User: At the centre of one patch on the target sits an aspartate, D in one-letter code, that several binder loops reach for at once. The target is CutA, a divalent-cation tolerance protein from an unclassified candidate division Zixibacteria bacterium, and the binder is a nanobody. What holds them together at the start?
Target sequence: MSAFRVVFVTVPKDKAEELSHEIIDTRLAACVNITGGVHSIYRWKGKIVKDEEALLIIKTATKKVESLIKFVKEKHSYDVPEVISLNIAEGNPDYLDWIDEETK
Starting nanobody: EVQLVESGGGLVQAGESLRLSCAASGSLSDAYIMGWYRQPPGKQREGVAAISSSDYTSYAESVKGRFAISKANAKNTVYLQMNSLRPEDTAVYYCKVWDGDEAYWGQGTQVTVSS

Here is the predicted structure of the unmutated complex.
Amino acid sequence: MSAFRVVFVTVPKDKAEELSHEIIDTRLAACVNITGGVHSIYRWKGKIVKDEEALLIIKTATKKVESLIKFVKEKHSYDVPEVISLNIAEGNPDYLDWIDEETK
Amino acid sequence: EVQLVESGGGLVQAGESLRLSCAASGSLSDAYIMGWYRQPPGKQREGVAAISSSDYTSYAESVKGRFAISKANAKNTVYLQMNSLRPEDTAVYYCKVWDGDEAYWGQGTQVTVSS
Repeated sequence: MSAFRVVFVTVPKDKAEELSHEIIDTRLAACVNITGGVHSIYRWKGKIVKDEEALLIIKTATKKVESLIKFVKEKHSYDVPEVISLNIAEGNPDYLDWIDEETK
Repeated sequence: EVQLVESGGGLVQAGESLRLSCAASGSLSDAYIMGWYRQPPGKQREGVAAISSSDYTSYAESVKGRFAISKANAKNTVYLQMNSLRPEDTAVYYCKVWDGDEAYWGQGTQVTVSS
């Protein structure tokens, strides 16, 4: 089980900067990459929905993930916000050490 | 443990201003978000404004341009300047601090705006 996670969050474009600052400023994550131009297609309540969104790519320690998910749920405008995490199997050890430092 | 004390609420007429203060005592980390939530009569609590330890601010759309949040780091105090108040701003206003792990809430202060 990895000590580090990548967490994906989709948000409205106009909320991405705010949420990212709040995540970093509370040490919930070491880094948030914001990428726009996310065209989402999905089924919701029996209908196909299309949205334009931003994707947050969040790098953090596994110990922070529960609090991060809770925070996103409280701040997110969607009924069921997309917040999912992936284990980081390996990486540049200096970068991983930095994540650990910034999430203390 | 962090304790929060709000002050500055009261009864005012529409168009007037109020300034709320929230003082944090106890062990506050250097990584936090402080802000204000409000609960209008018969409604759920909603976010109003927040400021992070790095001075990043955010506002609910309904208060942008009328309310301003600020902080005094040396006093662990956050302020909410509320200008051009409307009857719709009537609510109990709560201070909140979140340190990335625990949330702390004040007891609330009543703001009532009459026509």

Reply: That aspartate is the target's D25, and residues are numbered sequentially along each chain. The binder's Y32 meets it backbone to backbone, while the side chains of S52, S53 and S54 hydrogen-bond to it. Around it, binder D30 forms a salt bridge with target R27, and K96 with target E74. Binder I33 and W98 cover the greasy patch around target F71, and Y56 and S58 sit against target E18. All of this, structures and binding effects alike, is computed from structural models; none of it has been measured.

User: The first candidate carries S52R/Y56G, both in CDR2. What happens?

Reply: The modelled interaction gets much weaker, so the starting design stays the best. S52 bonded to the target's D25, and Y56 lay over E17, E18 and H21. With R52 and G56 the model finds no reliable placement, so no new contacts can be read. Glycine has no side chain to replace the tyrosine's broad ring, which probably hurts, though the two mutations can't be separated.

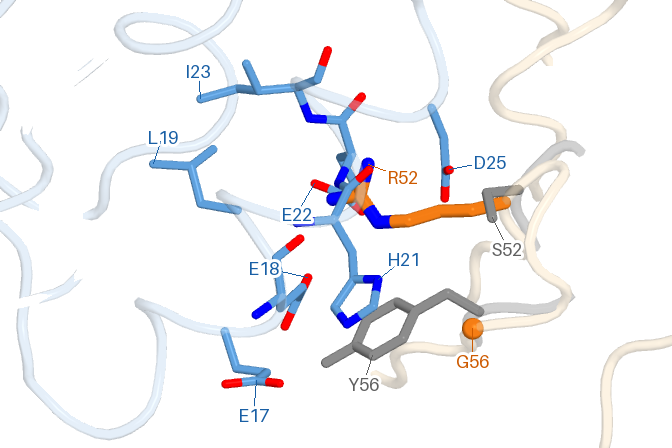
S52R/Y56G laid onto the earlier pose: old side chains gray, new ones orange, target residues including E18, H21 and D25 blue. Throughout, dashed lines are the polar contacts of just the one model drawn; the text goes by what most predictions agree on, which may be fewer bonds.

User: Next is I33F/S58E, one mutation in CDR1 and one in CDR2. Does it help?

Reply: It leaves the modelled interaction much weaker, and neither mutation is kept. I33 packed on the target's E22, T26 and F71, and S58 bonded to E18. The variant has no dependable pose. E58 is bulkier than serine and shares E18's negative charge, a plausible problem, but F33 may contribute too.

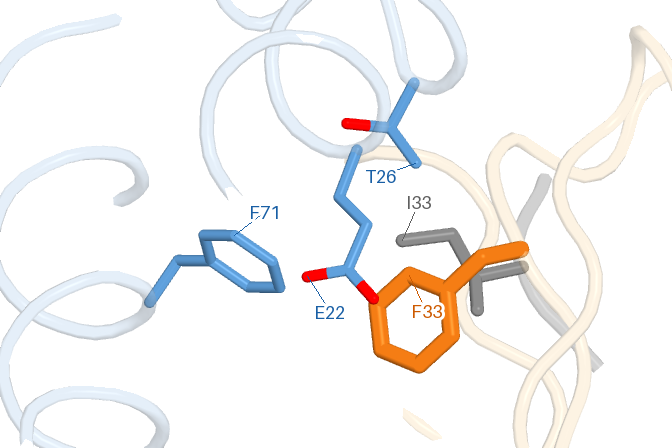
I33F laid onto the earlier pose, with target E22, T26 and F71.

User: What about D30Q/D99E, in CDR1 and CDR3?

Reply: Much weaker again in the model, so the starting design still leads. D30 held the target's R27 through a salt bridge; D99 only grazed T26. Glutamine is polar but uncharged, so losing that charge pair is the likelier cost. The model can't place this candidate with confidence, and D99E was not tested alone.

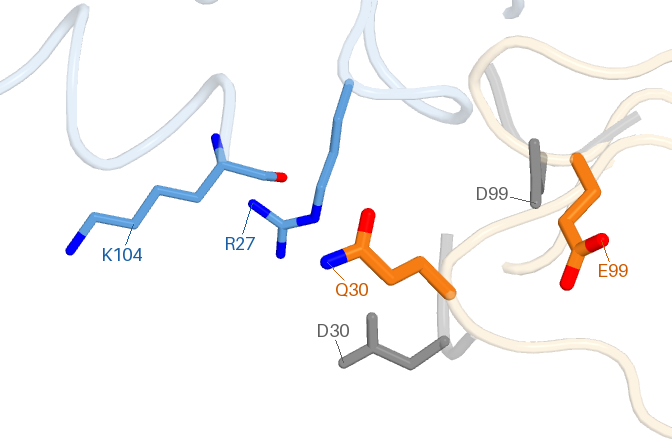
D30Q/D99E, with target R27 and K104.

User: And W98F/E102D, both in CDR3?

Reply: Here the modelled interaction gets stronger, and both mutations are carried forward. W98 packed on the target's T26, L28 and F71; F98 keeps T26 and F71 but loses L28. Perhaps the smaller aromatic ring suits this nonpolar spot better. Residue 102 has no steady target contact before or after, so its share is unknown.

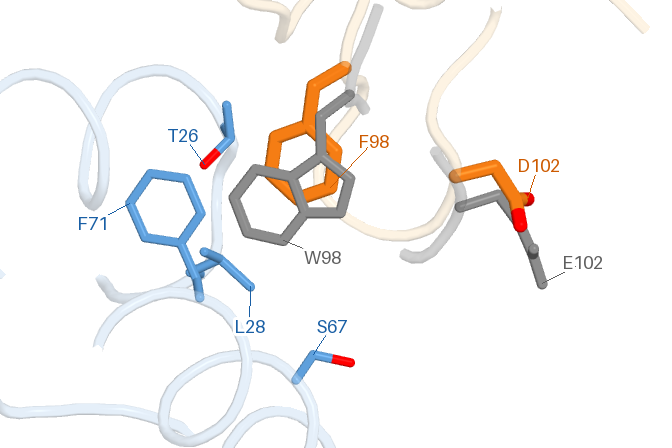
W98F/E102D, with target T26, L28, S67 and F71.

User: From that design, try A31G/S52T/S58T. Which way does it go?

Reply: The prediction improves once more, and all three mutations join the best design so far. G31 gives up most of A31's packing on the target's T26 and R27. T52 keeps both the bond to D25 and the packing there, and T58 still rests on E18. Threonine is a small, polar stand-in for serine, which fits those two contacts surviving, but the contacts don't show where the gain comes from.

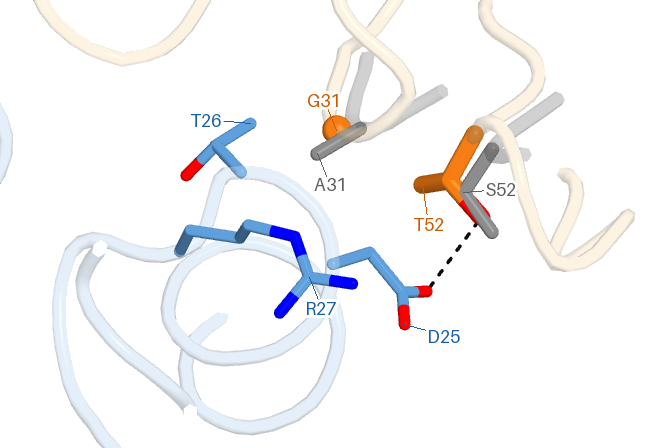
A31G/S52T, with target D25, T26 and R27.

User: Now D99S/G100D, neighbours in CDR3?

Reply: The modelled interaction is essentially unchanged, so neither mutation is adopted. D99 and G100 touched the target only lightly, and S99 and D100 make no steady contact. The unmutated D101 does begin to pack on the target's S67. Swapping such faint contacts for one modest one may explain the near tie.

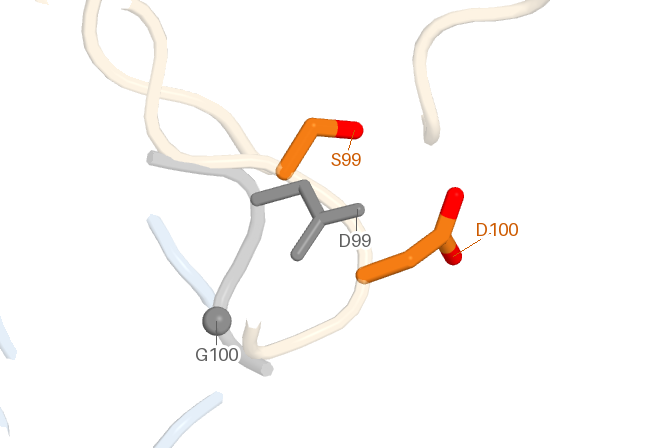
D99S/G100D, with the old binder laid onto the new pose; no target residue is close enough to be drawn.

User: What does Y32D/S54K/Y56Q do, spanning CDR1 and CDR2?

Reply: It makes the modelled interaction much weaker, and the best design so far stands. Y32 and S54 both bonded to the target's D25, and Y56 packed on E18 and H21. None of the replacements can be placed reliably. Glutamine lacks tyrosine's aromatic ring, one likely loss among three entangled mutations.

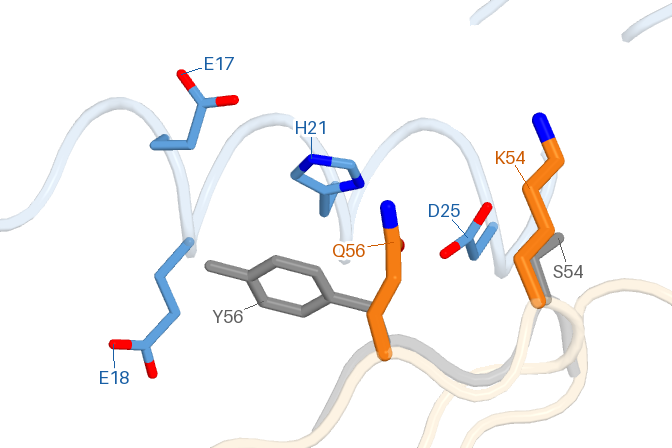
S54K/Y56Q laid onto the earlier pose, with target E17, E18, H21 and D25.

User: Then D30R/S54V?

Reply: That is also much weaker by prediction, and is set aside. D30 paired with the target's R27, and S54 bonded to D25. Arginine at position 30 would set positive charge against positive charge, a probable reason for the lost pose, though S54V changes the site as well.

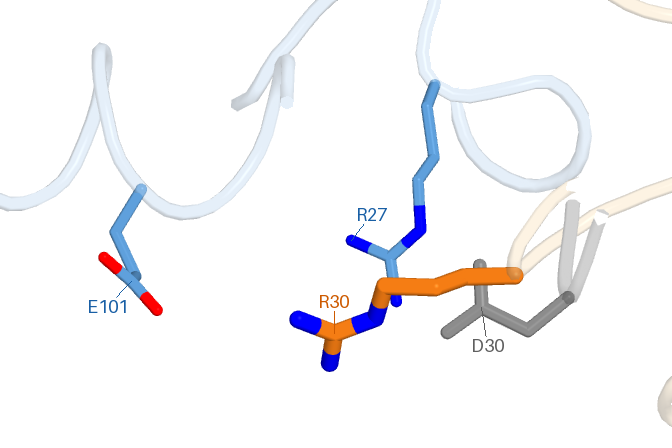
D30R laid onto the earlier pose, with target R27 and E101.

User: How does G31A/I33L/G100D fare?

Reply: The modelled interaction weakens greatly, so nothing is carried over. G31 and G100 only brushed the target, while I33 packed on its E22, T26 and F71. The variant yields no trustworthy pose. The old contacts don't explain this: alanine occupied position 31 in the starting design, and the other two changes look mild on paper.

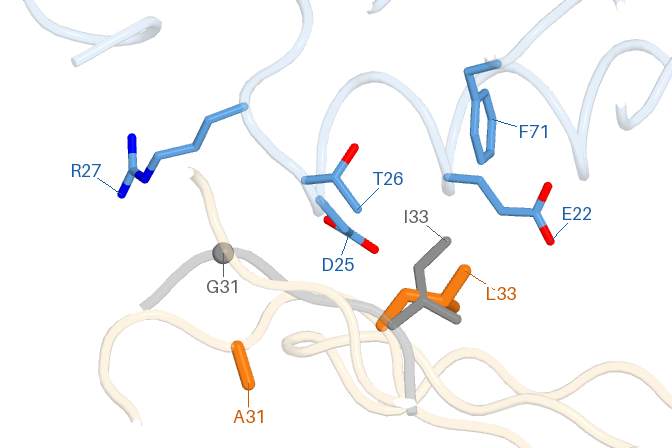
G31A/I33L laid onto the earlier pose, with target E22, D25, T26, R27 and F71.

User: And G31L/Y56M?

Reply: A large predicted loss, leaving the best design so far in place. G31 lay lightly by the target's D25, T26 and R27, and Y56 packed on E18 and H21. Methionine is greasy but not aromatic, so it may replace tyrosine poorly; bulky L31 could equally be at fault. No confident arrangement emerges to decide between them.

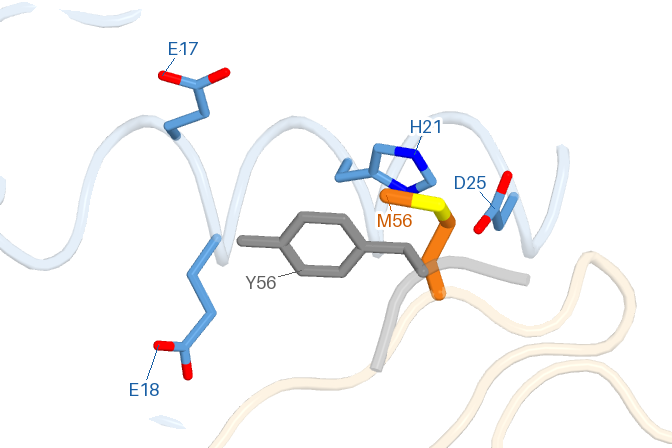
Y56M, with target E17, E18, H21 and D25.

User: What if the candidate has Y32S/F98N?

Reply: It comes out much weaker in the model and is not kept. Y32 made its backbone bond to the target's D25, and F98 packed on T26 and F71. Polar asparagine is a likely mismatch for nonpolar F71. With no settled pose, the effect of Y32S stays unknown.

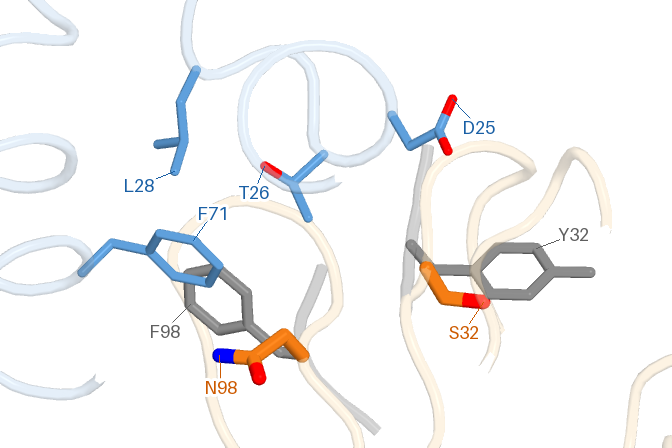
Y32S/F98N, with target D25, T26, L28 and F71.

User: Consider I33L/A103T, in CDR1 and CDR3.

Reply: This time the modelled interaction gets stronger, and both mutations enter the best design so far. L33 still packs on the target's E22 and F71 but lets go of T26, while the unchanged T52 now also packs on E22. Leucine is as nonpolar as isoleucine, which may be why the F71 contact survives. Residue 103 touches nothing steadily in either version.

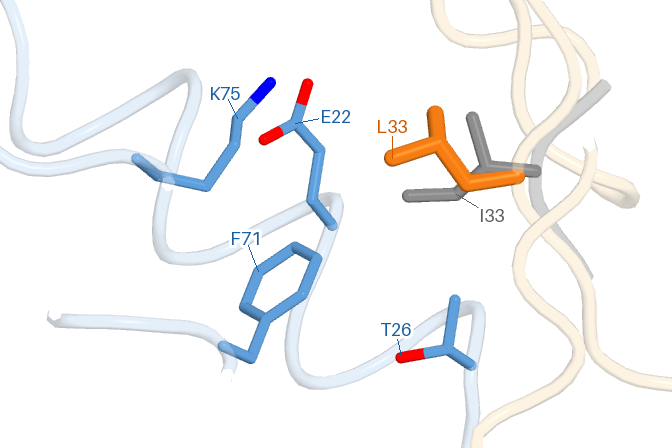
I33L, with target E22, T26, F71 and K75.

User: Next, L28I/D99S, both on the binder?

Reply: Stronger again, by prediction, and both mutations are kept. Binder residue 28 has no steady target contact before or after, and S99 drops D99's faint touch on the target's T26. The gain shows up next door: D101, itself unchanged, now packs on K64 and S67. An acidic side chain beside a lysine is a favourable match, though which mutation brings it there is unclear.

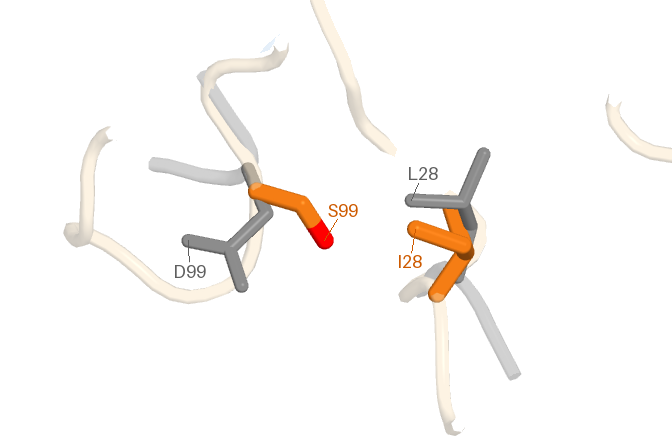
L28I/D99S; no target residue is close enough to be drawn.

User: Does D30Y/Y32M/T58Y change the picture?

Reply: It sharply weakens the modelled interaction, so all three are dropped. D30 bridged to the target's R27, Y32 bonded to D25 through its backbone, and T58 packed on E18. Tyrosine at 30 cannot supply the negative charge R27 was paired with, a likely part of the loss. The new side chains have no reliable placement.

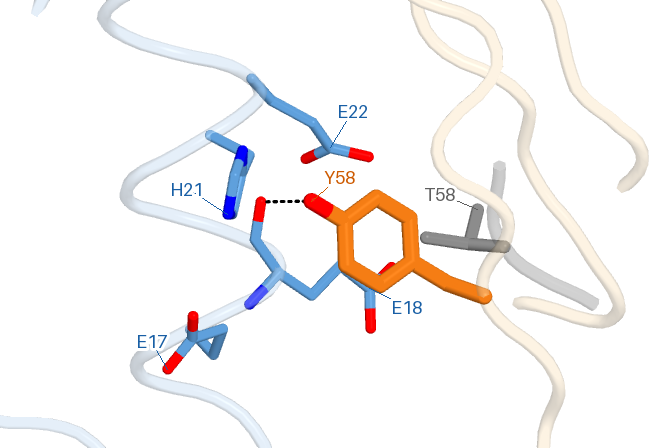
T58Y, with target E17, E18, H21 and E22.

User: And Y32R/S54N/T58Q?

Reply: Much weaker too, and the best design so far is untouched. Y32 and S54 bonded to the target's D25, and T58 packed on E18. Glutamine is larger than threonine, which may crowd that spot. Asparagine can also hydrogen-bond, so lost polarity doesn't explain S54N, and the pose is too uncertain to say more.

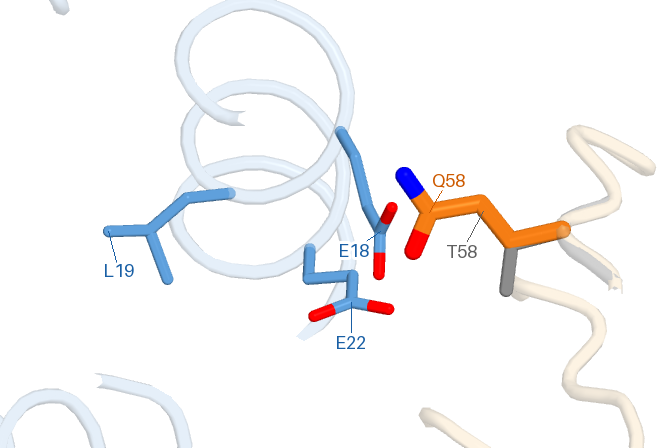
T58Q laid onto the earlier pose, with target E18, L19 and E22.

User: What about G100V/D101G, in CDR3?

Reply: The modelled interaction becomes much weaker, and neither mutation is taken up. D101 packed on the target's K64 and S67 and formed a salt bridge with K64; G101 merely grazes S67. Losing that charge is the likely cause. Residue 100 has no steady contact either way, but V100's influence can't be excluded.

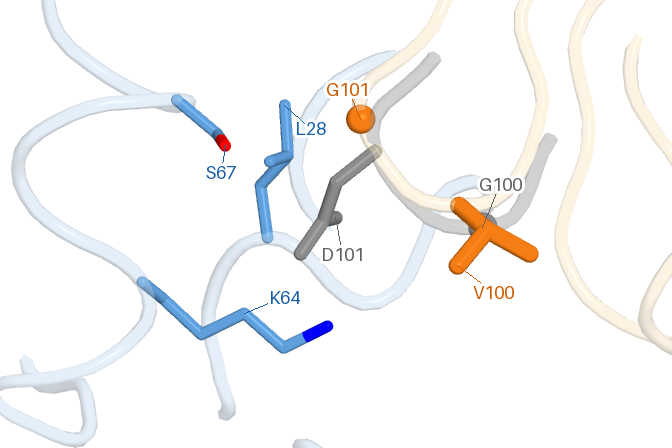
G100V/D101G, with target L28, K64 and S67.

User: So which design is the best overall, and how far has it come?

Reply: It is the one that took up L28I/D99S on top of the earlier gains. Against the start it carries L28I, A31G, I33L, S52T, S58T, W98F, D99S, E102D and A103T, and its modelled interaction is much stronger.
Best design: EVQLVESGGGLVQAGESLRLSCAASGSISDGYLMGWYRQPPGKQREGVAAITSSDYTTYAESVKGRFAISKANAKNTVYLQMNSLRPEDTAVYYCKVFSGDDTYWGQGTQVTVSS

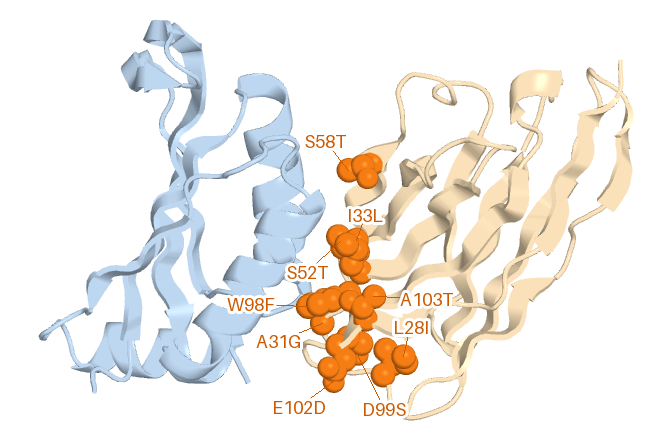
The whole final complex, target pale blue and binder pale orange, with side chains that differ from the start as orange spheres.

User: What does this target want from a binder?

Reply: The predictions favor small, polar side chains around the target's D25: threonine or serine at 52, and serine at 53 and 54. Every candidate that changed S54 or Y32 fell, always alongside other mutations. Y32's bond runs through its backbone, so the contacts don't say why its side chain would matter.

At 30, they favor a negative charge facing R27; glutamine, arginine and tyrosine all appeared in losing candidates. D101 plays the same part for K64, and K96, never varied, pairs with E74.

Over F71, they favor leucine or isoleucine at 33 and an aromatic at 98, with phenylalanine in the best design and asparagine in a losing one. Tyrosine at 56 looks worth keeping over E18 and H21, since glycine, glutamine and methionine all came with losses. At 58, small serine or threonine fits beside E18, whereas glutamate, tyrosine and glutamine did not hold up in their combinations.

What to avoid, then, is reversed or missing charge opposite R27 and K64, polar groups against F71, and bulk at 58. Position 31 is best left small, though alanine's mixed record there keeps that advice tentative.